A binder for the B12-binding N-terminal domain of the trimethylamine corrinoid protein from Methanosarcina barkeri faces a problem of mixed chemistry. The site, two helices and the loop between them, exposes nonpolar side chains next to glutamates and other polar groups. A nanobody has to cover the former without leaving the latter short of water or hydrogen-bond partners. All structures and binding outcomes here are computed predictions, and none comes from an assay.

Target sequence: MANKEEIIAKAKEAITDFDDELAEEVANEALAAGIDPVELIEKGFTAGMEEVGEKFGQGELFLPHVLAAAEAMNSGIKVITPEMEKRKSQTK

Starting nanobody: EVQLVESGGGLVQPGRSLTLSCAASGFTGGIFFTGWYRQAPGKQRELVAAILLSSKRYADSVKGRFTISRDNAKNSIYLQMNSLRPEDTALYYCAALDLLELSFYWGQGTQVTVSS

Folding the sequences together gives this model.
Amino acid sequence: MANKEEIIAKAKEAITDFDDELAEEVANEALAAGIDPVELIEKGFTAGMEEVGEKFGQGELFLPHVLAAAEAMNSGIKVITPEMEKRKSQTK
Amino acid sequence: EVQLVESGGGLVQPGRSLTLSCAASGFTGGIFFTGWYRQAPGKQRELVAAILLSSKRYADSVKGRFTISRDNAKNSIYLQMNSLRPEDTALYYCAALDLLELSFYWGQGTQVTVSS
Repeated sequence: MANKEEIIAKAKEAITDFDDELAEEVANEALAAGIDPVELIEKGFTAGMEEVGEKFGQGELFLPHVLAAAEAMNSGIKVITPEMEKRKSQTK
Repeated sequence: EVQLVESGGGLVQPGRSLTLSCAASGFTGGIFFTGWYRQAPGKQRELVAAILLSSKRYADSVKGRFTISRDNAKNSIYLQMNSLRPEDTALYYCAALDLLELSFYWGQGTQVTVSS
């Protein structure tokens, strides 16, 4: 059984690796495991985007990489959006 | 509808300062990338400064002179331009990425002219 820390780490990796399929997969895994969607977004997906942003700021990545990371993040968010609509009071 | 509206451009003498503002509205997925680009006559549009979440990036030609900032309460992005030079003369564009639409949006631009 994957624990919360492992699932959140995979969510971050999906963003830093520009992997939209992994982002969808980990989002489904997180929902099945009962992980708070807000926590998944903040500690997983957004943390990954912060790393992309740091490399972008240092000139190591460029706008196409930012767009690919955004696509991966959007793929994961699409999975959890219905659950977040039900839990509007827990939105960050 | 998504709108980006720039303001603050003008004619200034070398060495002076300007603050550009960009008001954003209509974004449904939130803005996680925003930036300022510029285009001088006969040149390609180039990145001047950008914010991606908490990280900022500047073109080498403006480092130490320009500062980008964001005011989330006003949904606005600013570019503080100090120590302006004639080579900073350009049409300055605000740009932003809507996460849900995965679309880049541009304003119509505000002219900055640095001349004696």

Numbering is sequential along each chain and follows no antibody scheme. Each round modifies the template, the best design so far, and is judged against it. Residues belong to the binder unless assigned to the target.

Round 1 puts tyrosine in place of Lys56, valine in place of Arg57 and histidine in place of Leu102. Lys56 grazes target Gly57, Arg57 hydrogen-bonds to the backbone of target Phe56 and Leu61, and Leu102 rests on target Ala70 and Glu71. The combination is expected to reduce affinity greatly. No reliable pose emerges, so the cause is uncertain, although valine cannot make arginine's side-chain hydrogen bonds.

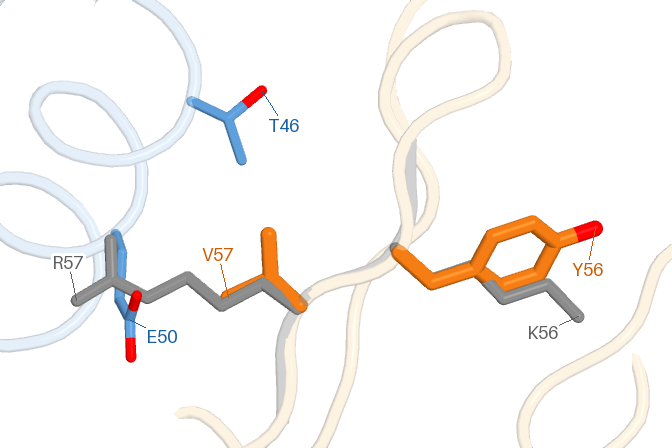
Valine at 57 and tyrosine at 56, with the old binder overlaid on the new pose, showing old side chains gray, new ones orange and target Thr46 and Glu50 blue. Throughout, dashed lines are the polar contacts of just the one model drawn; the text counts only contacts that most of the models share.

Round 2 tries lysine in place of Phe32, which touches target Met49 and Ala70. Predicted affinity hardly moves. Lysine finds no steady partner, but new contacts elsewhere, including Ile31 against target Met73, may compensate.

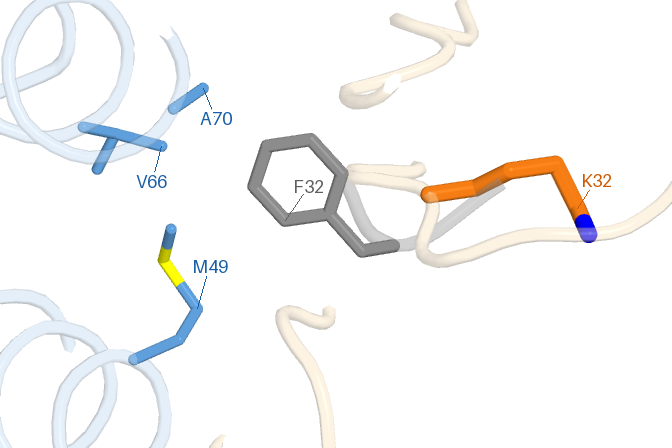
Lysine in place of Phe32, with target Met49, Val66 and Ala70.

Round 3 brings valine in place of Leu52, methionine in place of Leu53 and phenylalanine in place of Leu99. Leu52 touches target Val52, Gly53, Phe56 and Val66; Leu53 meets target Met49 and Glu50; Leu99 meets target Ala70. Together the substitutions are expected to enhance affinity, and all enter the template. Valine loses only target Val52, methionine keeps both partners, and phenylalanine reaches target Met73, Asn74 and Ile77, with a backbone hydrogen bond to that asparagine. Wider coverage may help, but no substitution can take sole credit.

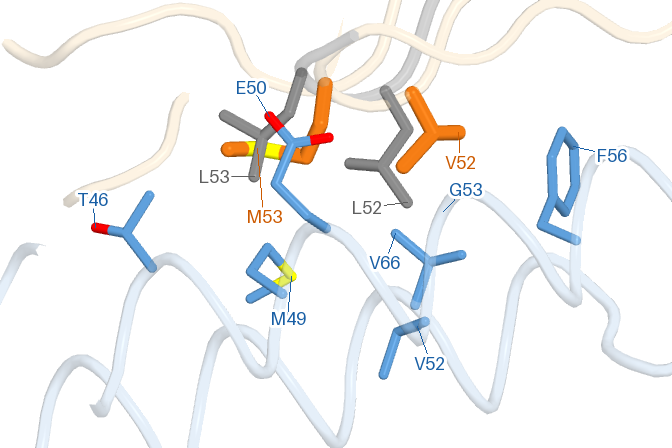
Valine at 52 and methionine at 53, with target Met49, Glu50, Phe56 and Val66.

Round 4 puts leucine in place of Ala50, asparagine in place of Ser55 and phenylalanine in place of Arg57. Ala50 touches target Phe56, Ser55 lies against target Gly53, and Arg57 bonds to the target backbone. A large reduction in affinity is expected. The binder cannot be placed with confidence; crowding by larger side chains and loss of arginine's bonds are both plausible causes.

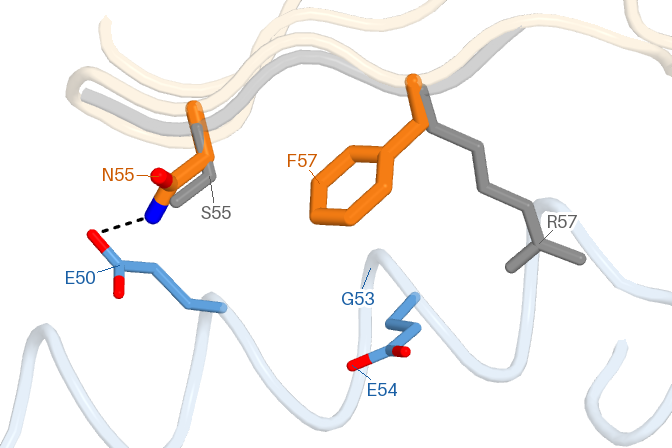
Phenylalanine at 57 and asparagine at 55, with the old binder overlaid on the new pose and target Glu50, Gly53 and Glu54 drawn.

Round 5 restores leucine in place of Val52, which contacts target Gly53, Phe56 and Val66. Affinity is expected to stay level, and the template keeps valine. Leucine regains target Val52, while Phe33 leaves target Leu63. The gain in round 3 therefore probably comes from position 53, position 99 or both.

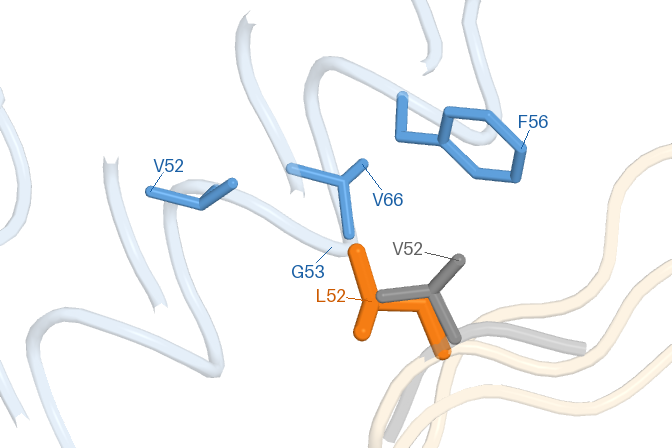
Leucine in place of Val52, with target Val52, Gly53, Phe56 and Val66.

Round 6 tests histidine in place of Ser54, whose backbone and side chain both hydrogen-bond to target Glu50. Little change in affinity is predicted. Histidine keeps a side-chain bond and leans on the glutamate, perhaps offsetting the lost backbone bond.

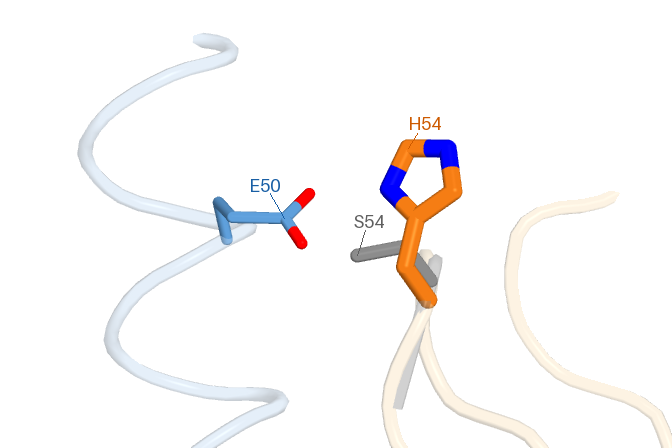
Histidine in place of Ser54, with target Glu50.

Round 7 combines leucine in place of Met53, lysine in place of Ser54 and aspartate in place of Ser103. Met53 covers target Met49 and Glu50, Ser54 bonds to that glutamate, and Ser103 has no lasting contact. This set is expected to reduce affinity. Leucine keeps methionine's partners, aspartate finds none, and lysine forms a salt bridge with target Glu50. That ion pair may not repay the loss of serine's bonds and of Phe99's packing against target Asn74 and Ile77.

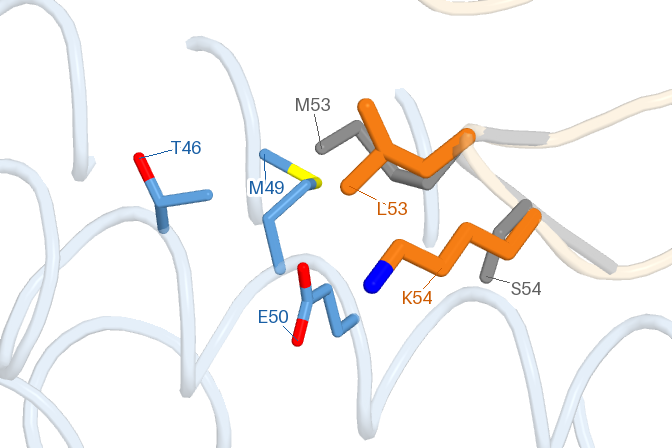
Leucine at 53 and lysine at 54, with target Thr46, Met49 and Glu50.

Round 8 puts tyrosine in place of Phe33, leucine in place of Phe99 and serine in place of Leu102. Phe33 touches target Phe56 and Leu63; Phe99 spans target Met73, Asn74 and Ile77; Leu102 meets target Ala70 and Glu71. Expected affinity is about the same, so the template stands. Tyrosine adds target Val66, leucine covers target Ala70 and Met73, and serine hydrogen-bonds to target Asn74. Gains and losses appear to balance.

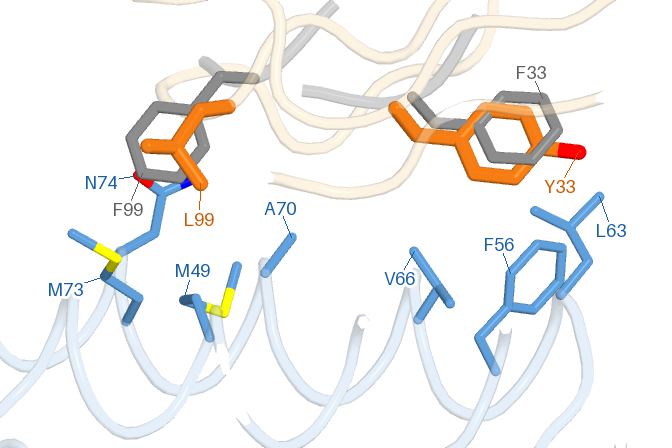
Leucine at 99 and tyrosine at 33, with target Phe56, Leu63, Val66, Ala70, Met73 and Asn74.

Round 9 introduces histidine in place of Met53, lysine in place of Ser54 and isoleucine in place of Leu97. Met53 and Ser54 share target Glu50, Met53 also covers target Met49, and Leu97 touches target Leu67. The substitutions are expected to reduce affinity sharply. Without a dependable pose, contacts cannot explain why.

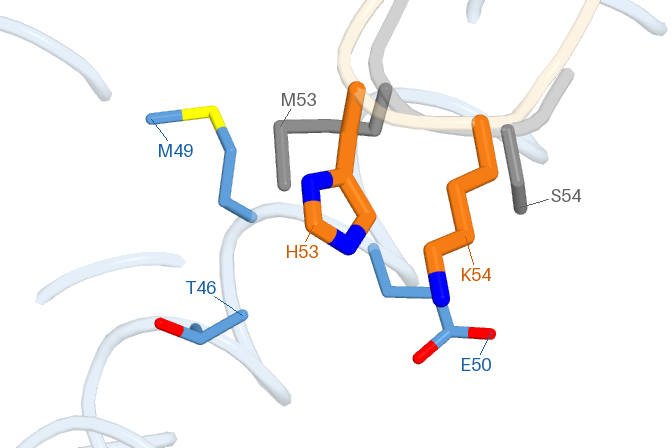
Histidine at 53 and lysine at 54, with target Thr46, Met49 and Glu50.

Round 10 tries leucine in place of Phe32, now lying against target Met49, Val66 and Ala70. This is expected to enhance affinity, and leucine joins the template. Its partners are the same, so any explanation is tentative: a smaller, branched side chain may fit between the helices more easily than a ring.

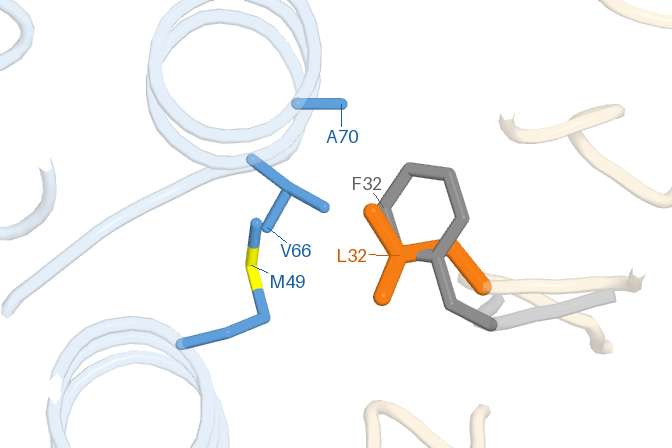
Leucine in place of Phe32, with target Met49, Val66 and Ala70.

Round 11 tests isoleucine in place of Leu97, the neighbour of target Leu67. Enhanced affinity is expected, and the substitution is carried forward. Isoleucine touches both target Leu63 and Leu67, although Phe33 loses target Phe56 and Phe99 loses target Ile77. Branching nearer the backbone may suit this leucine pair. The result also points to position 53 or 54 as the likelier trouble in round 9.

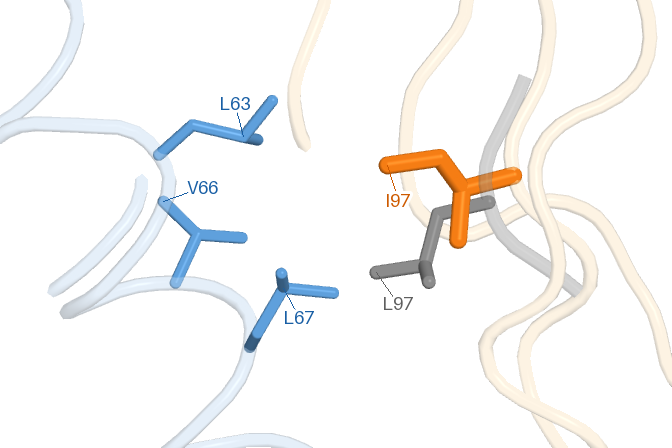
Isoleucine in place of Leu97, with target Leu63, Val66 and Leu67.

Round 12 puts phenylalanine in place of Leu32, leucine in place of Val52 and threonine in place of Arg57. Leu32 touches target Val66 and Ala70; Val52 meets target Gly53, Phe56 and Val66; Arg57 bonds to the backbone of target Phe56 and Leu61. Predicted affinity falls steeply, and no trustworthy pose remains. Phenylalanine undoes an earlier gain and leucine alone is neutral in round 5, so suspicion falls mainly on losing arginine, as in rounds 1 and 4.

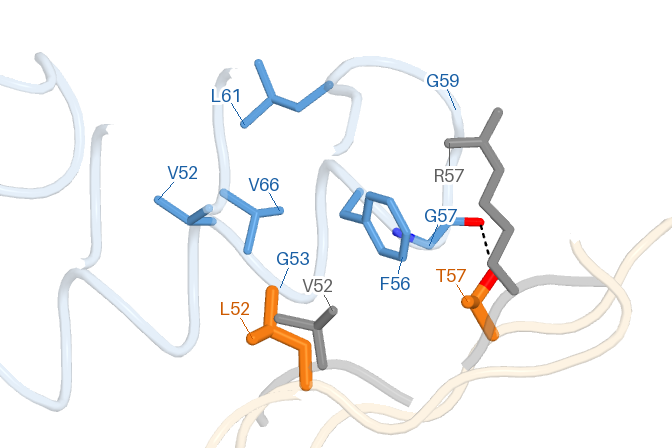
Threonine at 57 and leucine at 52, with the old binder overlaid on the new pose and target Phe56, Gly57, Leu61 and Val66 drawn.

Round 13 tries asparagine in place of Leu100, whose backbone hydrogen-bonds to target Asn74. The substitution is expected to leave affinity essentially unchanged. The bond persists, as suits an interaction that does not use the side chain.

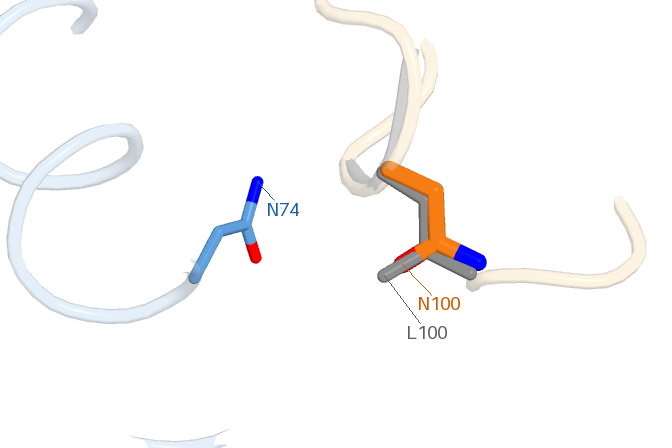
Asparagine in place of Leu100, with target Asn74.

Round 14 puts arginine in place of Met53, which lies across target Met49 and Glu50. Reduced affinity is expected. Arginine keeps both contacts and adds a salt bridge to the glutamate, but Ser54 loses its backbone bond to target Glu50, and Ser55 its bond to the backbone of target Glu54. The new ion pair seems to cost the surrounding loop its fit.

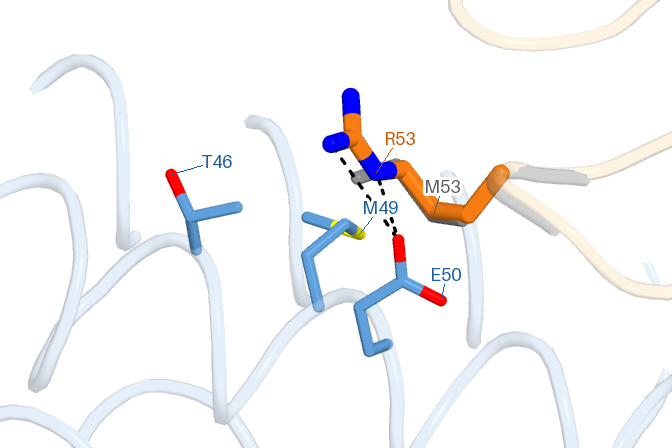
Arginine in place of Met53, with target Thr46, Met49 and Glu50.

Round 15 tests isoleucine in place of Leu32, which rests on target Val66 and Ala70. Modelled affinity holds steady, and leucine stays. Isoleucine shifts to target Met49, apparently trading one nonpolar patch for another.

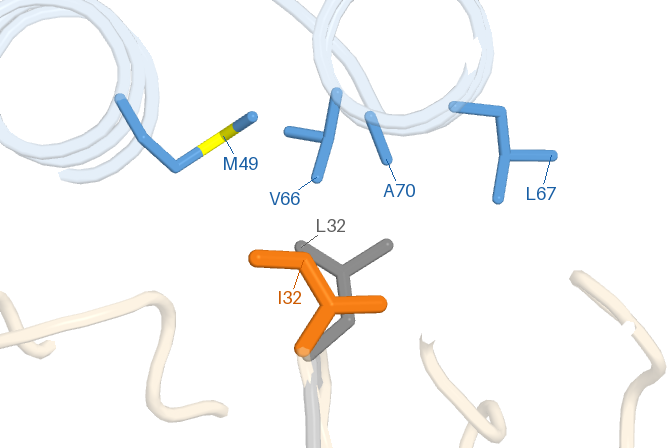
Isoleucine in place of Leu32, with target Met49, Val66, Leu67 and Ala70.

Round 16 puts alanine in place of Val52, which sits among target Gly53, Phe56 and Val66. This is expected to reduce affinity. Alanine reaches only target Phe56, and its lone methyl probably underfills a space that valine and leucine both occupy well.

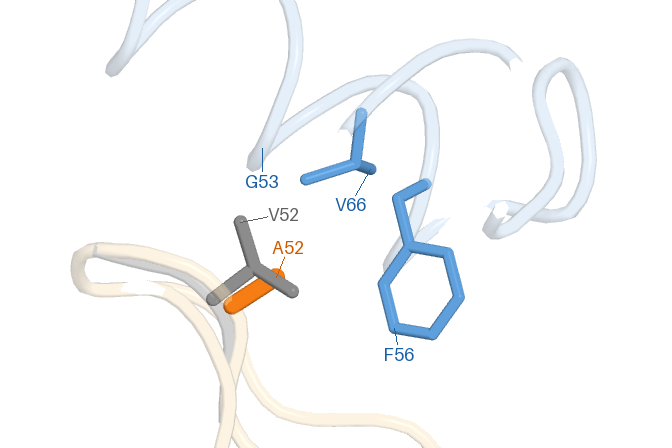
Alanine in place of Val52, with target Gly53, Phe56 and Val66.

Round 17 tries threonine in place of Ser54, the hydrogen-bond partner of target Glu50. The prediction is for reduced affinity. The side-chain bond survives, but the backbone bond does not. Histidine loses that bond too, yet adds packing against the glutamate, a possible compensation that threonine lacks.

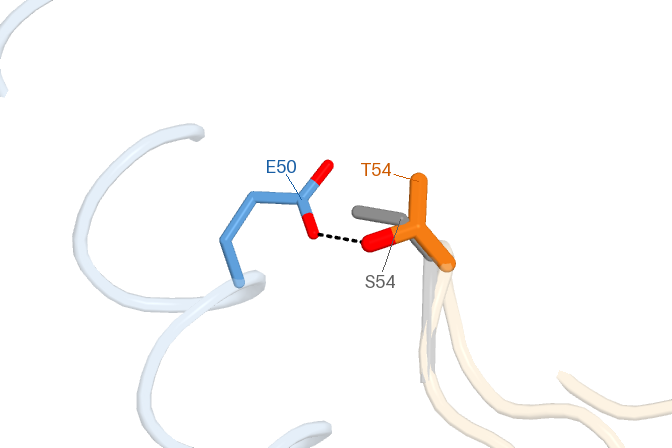
Threonine in place of Ser54, with target Glu50.

The best design is the template from round 11, carrying Leu32, Val52, Met53, Ile97 and Phe99. Its interface is modelled with confidence, and its predicted affinity is far above that of the starting nanobody.

Final sequence: EVQLVESGGGLVQPGRSLTLSCAASGFTGGILFTGWYRQAPGKQRELVAAIVMSSKRYADSVKGRFTISRDNAKNSIYLQMNSLRPEDTALYYCAAIDFLELSFYWGQGTQVTVSS

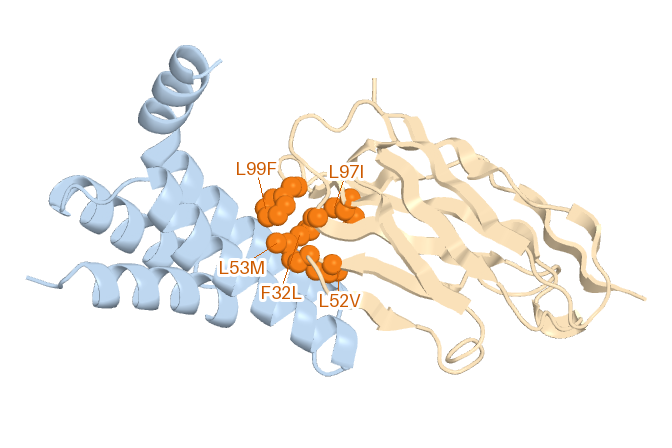
The whole final complex, with the target pale blue, the binder pale orange and side chains that differ from the start as orange spheres.

Against this target, the predictions favor a closely fitted aliphatic centre: leucine or isoleucine at 32, valine or leucine at 52, and isoleucine at 97 against target Leu63 and Leu67. Methionine at 53 and phenylalanine at 99 extend the nonpolar cover, although their separate contributions are unresolved.

Around that centre they favor hydrogen bonds, from serine at 54 to target Glu50, from the backbone at 99 and 100 to target Asn74, and from arginine at 57 to the backbone of target Phe56 and Leu61. Every design lacking that arginine has much lower predicted affinity, though each carries other substitutions too. The predictions argue against shrinking position 52 to alanine, putting threonine at 54, or pursuing a salt bridge to target Glu50 at the expense of existing hydrogen bonds.